# Sequence changes in a minibinder against a Chloroflexota diphosphokinase

Target, 2-amino-4-hydroxy-6-hydroxymethyldihydropteridine diphosphokinase from Chloroflexota: MNLVALSFGSNIDKERNLPEAVRLLHEMTELVEIIAVAPVYETAPTGLLNQPNFFNTAVLIHTPLSATEVKETIINRIETQLKRVRQADKNAPRTIDIDIVLFNDDVFNYELSDGSTRHVPDKDILRFPHVAVPLADLLPDMLHPETGERLSAITTRLLAEIIPGTIWSRPDIQLPGSDMK

Starting minibinder, 93 residues: MRRRSVRRLTREAFSRAIERIRRRYPLRNAEQRRKRFRYVSAFARLAQDSSRPDREELRRRARELLPGVPEEELEEFVRNLLRFFERRRRLRR

The site on the target comprises helical residues T68, E69, E72, T73 and R77, strand residues E33 and E111, and loop residues M1, M28 to V32 and P64 to S66. It mixes acidic side chains with nonpolar patches.

Nothing here is measured: structures are predicted, and each outcome is inferred from how a model rates the interface. Each variant is compared with the parent sequence, the best design up to that point. Changes always refer to binder residues.

## 1. F14R+R33M

Arginine replaces the aromatic F14 in helix 1, and methionine replaces R33 in helix 2. The starting design has no reliable placement on the target, so neither old residue has assignable contacts. The variant comes out behind in the prediction. It cannot be placed either, and the effects of the two changes cannot be separated.

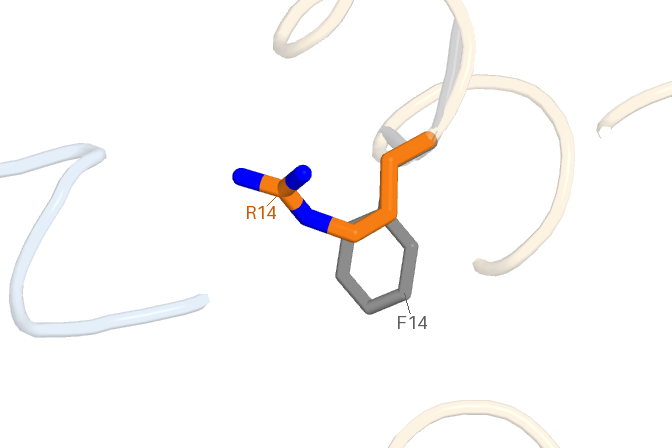
F14R, with the parent overlaid on the new pose and no target residue near enough to draw; close-ups show old side chains in gray, new ones in orange and target residues in blue. Here and below, any dashes link polar atoms that lie close in one sampled model; the text follows the consensus of the predictions, so the two can differ.

## 2. F14Y

This change adds a hydroxyl to the ring of F14, which has no defined partner in the parent sequence. Predicted affinity falls. The binding arrangement stays uncertain, so contacts offer no explanation.

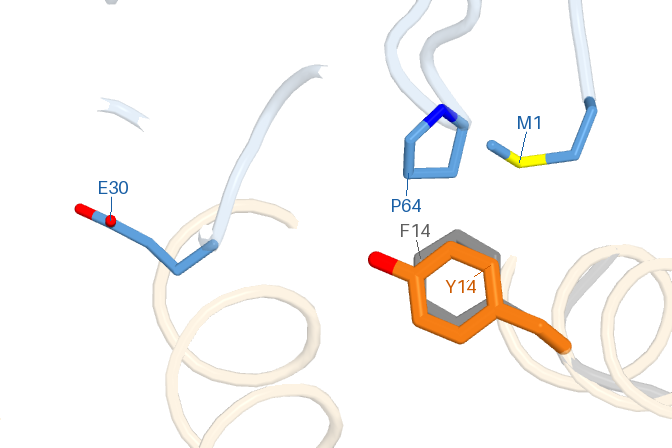
F14Y near target M1, E30 and P64, with the parent overlaid on the new pose.

## 3. R36Q

R36 in helix 2, also without established contacts, becomes a shorter, neutral glutamine. The change is predicted to be deleterious. The model again settles on no binding mode, leaving the cause open.

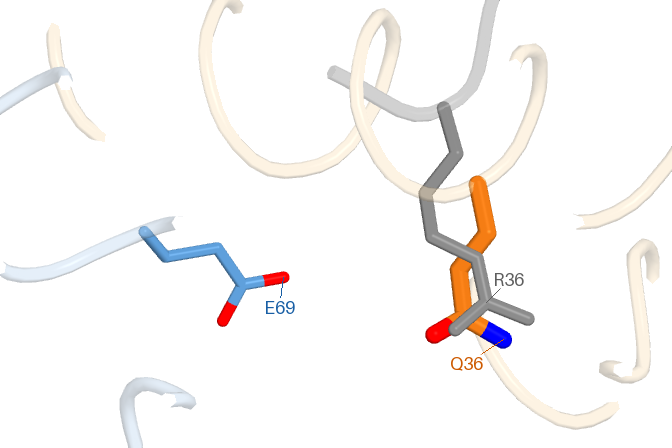
R36Q, shown with target E69.

## 4. Q48W+D49E

Two helix 2 neighbors with no assigned partners change together: Q48 becomes a bulky aromatic, and D49 a longer acid. This variant is inferior by the score. It has no dependable pose, and either change could be responsible.

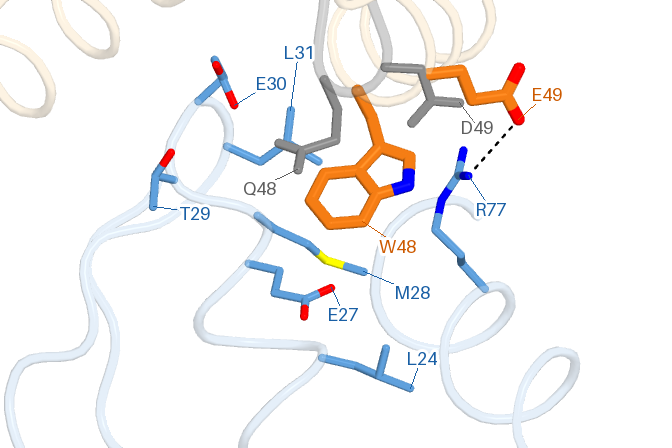
Q48W+D49E among target residues including M28, E30, L31 and R77.

## 5. F14I+R45M

A branched aliphatic side chain replaces the F14 ring, while methionine removes the charge of R45 in helix 2. What either old residue touches is unresolved. The pair comes out behind in the prediction, again without a trustworthy structure to interpret. The starting design remains the parent sequence.

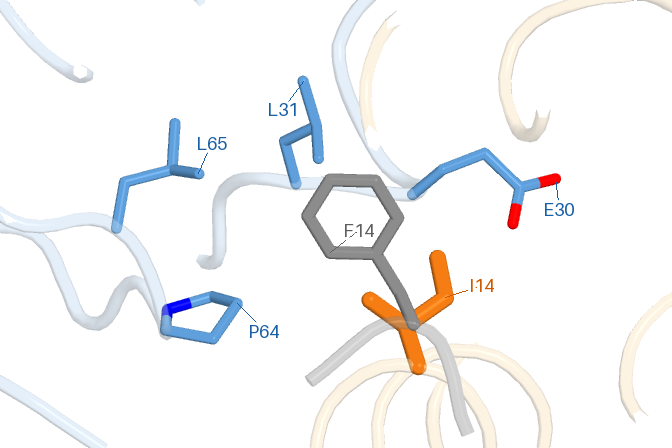
F14I, shown with target E30, L31, P64 and L65.

## 6. F37E

F37 in helix 2, whose contacts are likewise undefined, changes from a hydrophobic ring to an acid. Predicted affinity rises sharply, and the binder now takes a well-defined position. E37 forms a hydrogen bond to target S66 and rests against target T68 and E69.

A carboxylate can accept a hydrogen bond that phenylalanine cannot, which may anchor helix 2 at this polar patch. Removing the ring could also contribute. F37E is carried forward.

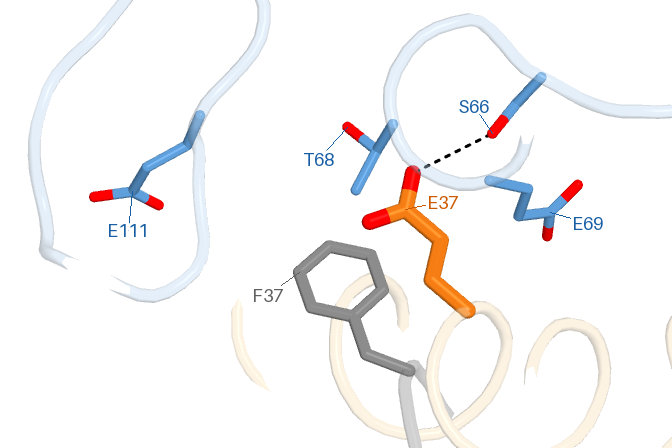
F37E, shown with target S66, T68, E69 and E111.

## 7. R11H

Histidine replaces R11 in helix 1, which lies across target T29, E30 and E33 and forms a salt bridge with E33. The change is predicted to be strongly deleterious. H11 instead touches target M1 and V32 and hydrogen-bonds to the backbone of E30. Histidine is shorter and mostly neutral, so these contacts probably fail to make up for the lost charge pair.

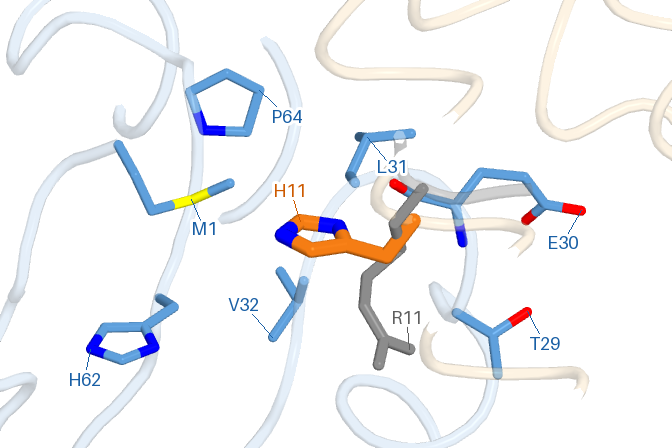
R11H among target residues including M1, T29, E30 and V32.

## 8. S5E+Q48L

S5 in helix 1, which has no persistent target contact, becomes glutamate. Q48, which sits against target L31 and R77, becomes leucine. The variant comes out ahead in the prediction, and both changes join the parent sequence.

E5 finds no lasting partner, whereas L48 keeps the old contacts and adds target M28. Elsewhere, binder R88 now leans on target E30. Leucine plausibly suits the nonpolar M28 and L31 better than an amide does, although neither change is tested alone.

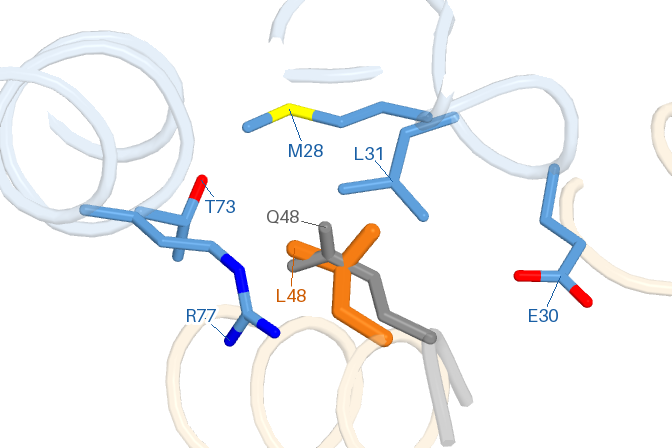
Q48L, shown with target M28, E30, L31, T73 and R77.

## 9. A47V

A47 in helix 2, which only grazes target E30, grows to valine. The result is superior by the score, and A47V is kept. V47 makes fuller contact with E30, suggesting that the added methyl groups fill spare room beside it. The hydrogen bond from binder E37 to target S66, seen in variant 6, is regained, while binder R88 stops packing against E30.

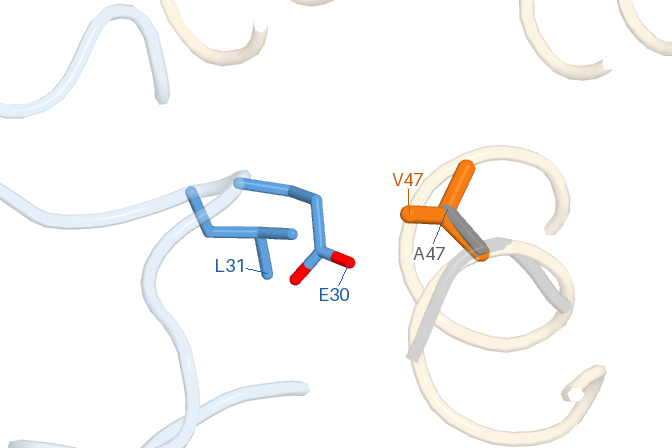
A47V beside target E30 and L31.

## 10. R11F+F14W

Phenylalanine replaces R11, the salt-bridge partner of target E33. Tryptophan replaces F14, which now nestles among target E30, L31, P64 and L65. Predicted affinity falls steeply.

F11 touches target M1, L31, V32, E33 and P64 but cannot pair charges. W14 hydrogen-bonds to the E30 backbone and keeps the old neighbors except L65. Binder I18 takes over from S15 against target P64, and binder R88 packs against E30 again. The missing salt bridge is a likely cause, consistent with R11H, though the larger ring at position 14 may also fit poorly.

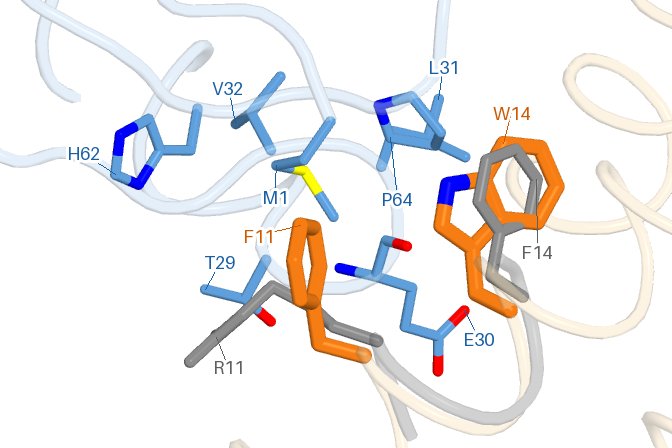
R11F+F14W among target residues including M1, E30, L31, V32 and P64.

## 11. F14N+E37R

F14, on the patch around target L31 and P64, becomes a small, polar asparagine. Arginine replaces E37, which hydrogen-bonds to target S66 and touches T68 and the like-charged E69. The variant comes out far behind in the prediction and loses its defined pose. Although arginine might be expected to complement E69, giving up the S66 bond, the aromatic packing or both may cost more.

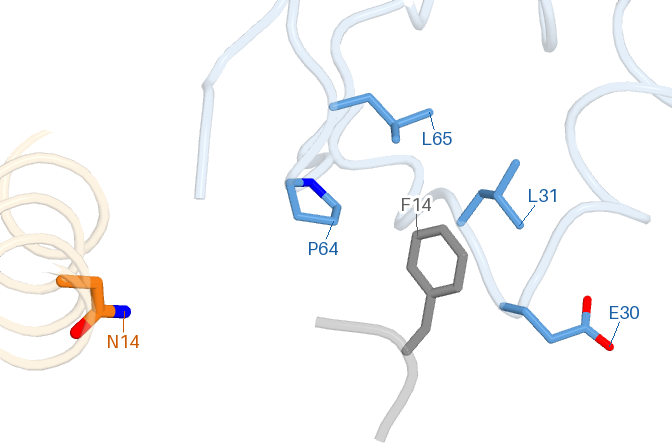
F14N near target E30, L31, P64 and L65, with the variant overlaid on the parent's pose.

## 12. R36Q

The change from variant 3 is now made in the current parent sequence, where R36 just brushes target E69. It is far inferior by the score, and the model can no longer place the binder reliably. So slight a contact does not explain so large an effect. The positive charge may offset repulsion between binder E37 and target E69, but R36Q is also unfavorable without E37, so a broader attraction to this acidic surface is a more consistent guess.

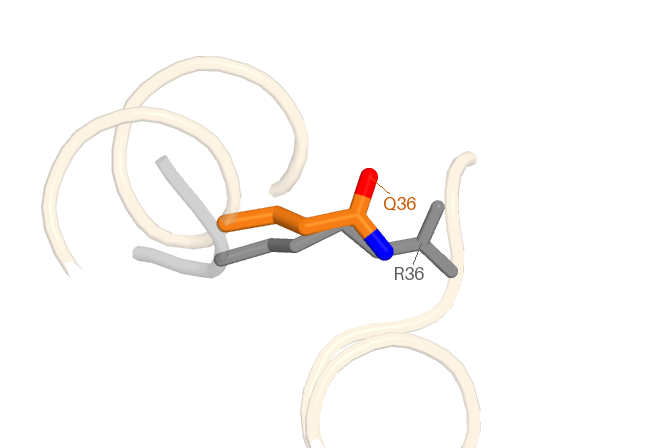
R36Q overlaid on the parent's pose, with no target residue near enough to draw.

## 13. S15A+R36Q

S15 in helix 1, which touches target P64, loses its hydroxyl, and R36, at the edge of target E69, becomes glutamine. The combination is predicted to be strongly deleterious, with no settled binding mode. R36Q does this by itself, so little can be learned about S15A.

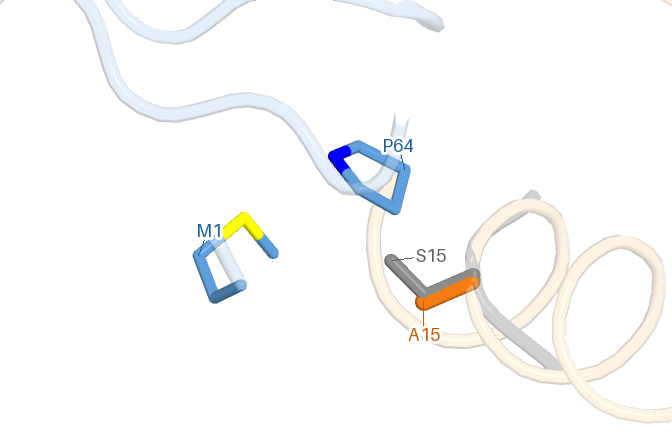
S15A near target M1 and P64, with the variant overlaid on the parent's pose.

## 14. R7E

This change reverses the charge of R7, a helix 1 residue resting on target T29. It is predicted to be neutral and is not kept. E7 still contacts T29, suggesting that this contact does not depend on charge.

Binder R11 trades its salt bridge with target E33 for a hydrogen bond to the T29 backbone. The bridge alone therefore may not explain variants 7 and 10, and arginine's reach and hydrogen bonding could matter as well.

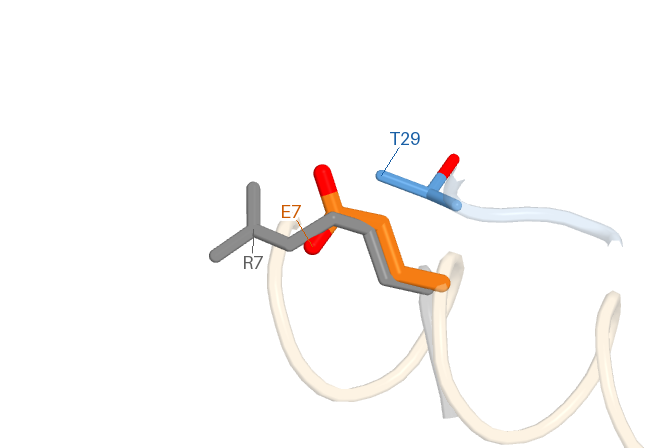
R7E beside target T29.

## 15. L48M

Flexible methionine replaces L48, which contacts target M28, L31 and R77. Predicted affinity is essentially unchanged, and leucine stays. M48 retains those contacts and also reaches target T73, so either nonpolar side chain appears to serve.

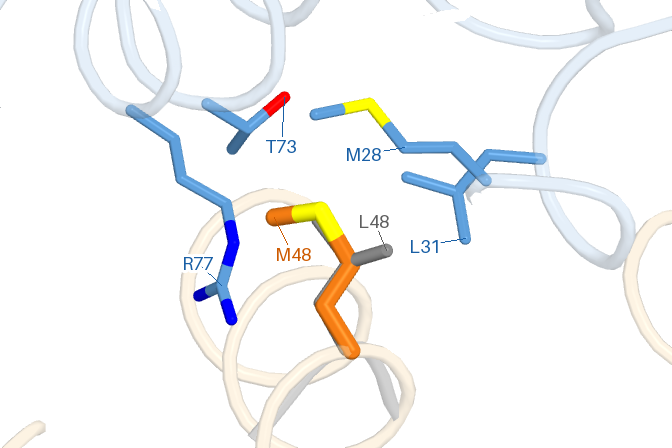
L48M, shown with target M28, L31, T73 and R77.

## 16. R36Q+D49E

Glutamine replaces R36, in marginal contact with target E69, while glutamate replaces D49, which forms a salt bridge with target R77. The prediction puts this variant far behind, with no reliable pose. R36Q is enough to account for the drop, leaving the effect of the longer acid unknown.

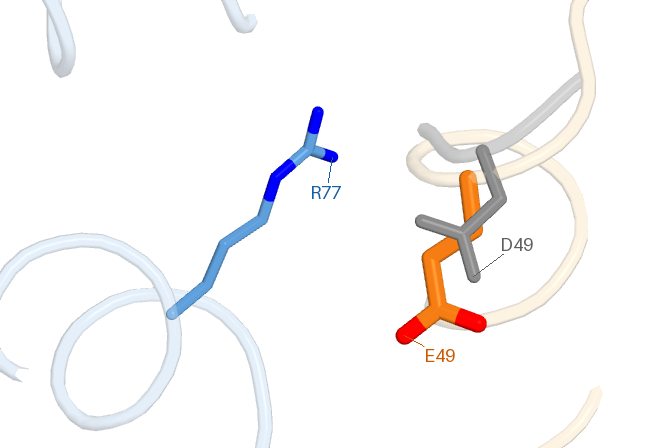
D49E, shown with target R77.

## 17. R4A+R83E

R4 in helix 1 becomes alanine, and R83 in helix 4 becomes glutamate. Neither arginine consistently touches the target. The variant is about level by the score, so the parent sequence stands. The new residues also lack lasting contacts, which probably explains the tolerance, and binder R88 regains packing against target E30 without evident benefit.

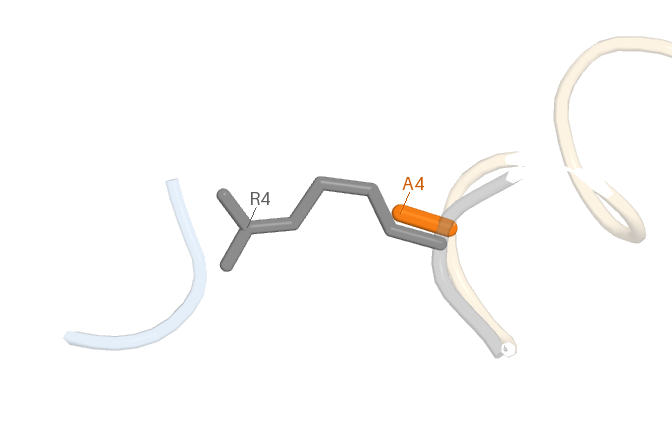
R4A, with no target residue near enough to draw.

## The best design and what the target favors

The best design is variant 9, which carries S5E+F37E+A47V+Q48L and comes out far ahead of the start, with a confidently predicted interface.

Final sequence: MRRREVRRLTREAFSRAIERIRRRYPLRNAEQRRKRERYVSAFARLVLDSSRPDREELRRRARELLPGVPEEELEEFVRNLLRFFERRRRLRR

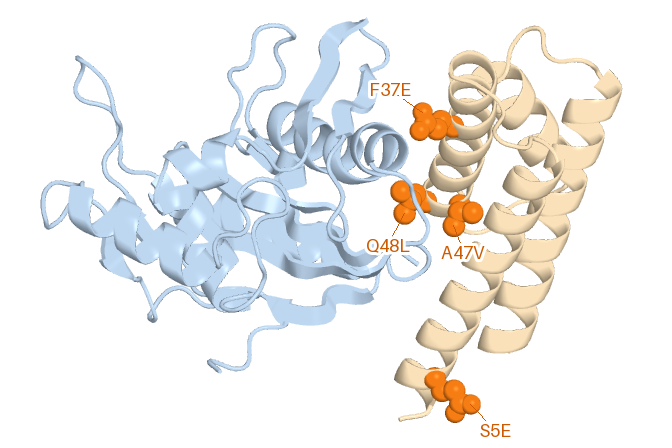
The final complex, with the target in pale blue, the binder in pale orange and side chains that differ from the start as orange spheres.

On binder helix 2, the predictions favor glutamate at position 37, hydrogen-bonded to target S66, and valine at 47 against target E30. Leucine or methionine at 48 covers target M28 and L31. On helix 1, they favor keeping arginine at 11 near target T29 and E33, and phenylalanine at 14 against target L31, P64 and L65.

Modelled salt bridges complete the interface, from binder R22 to target E69, D49 to target R77, and R88 and R92 to target E30, although none is tested in isolation. Binder positions 4, 7 and 83 appear tolerant of charge changes.

The predictions argue against histidine at 11, against the combination R11F+F14W despite its new contacts, and against any tested replacement of F14, though only tyrosine is tried alone. They also consistently favor arginine over glutamine at 36, however little that residue seems to touch the target.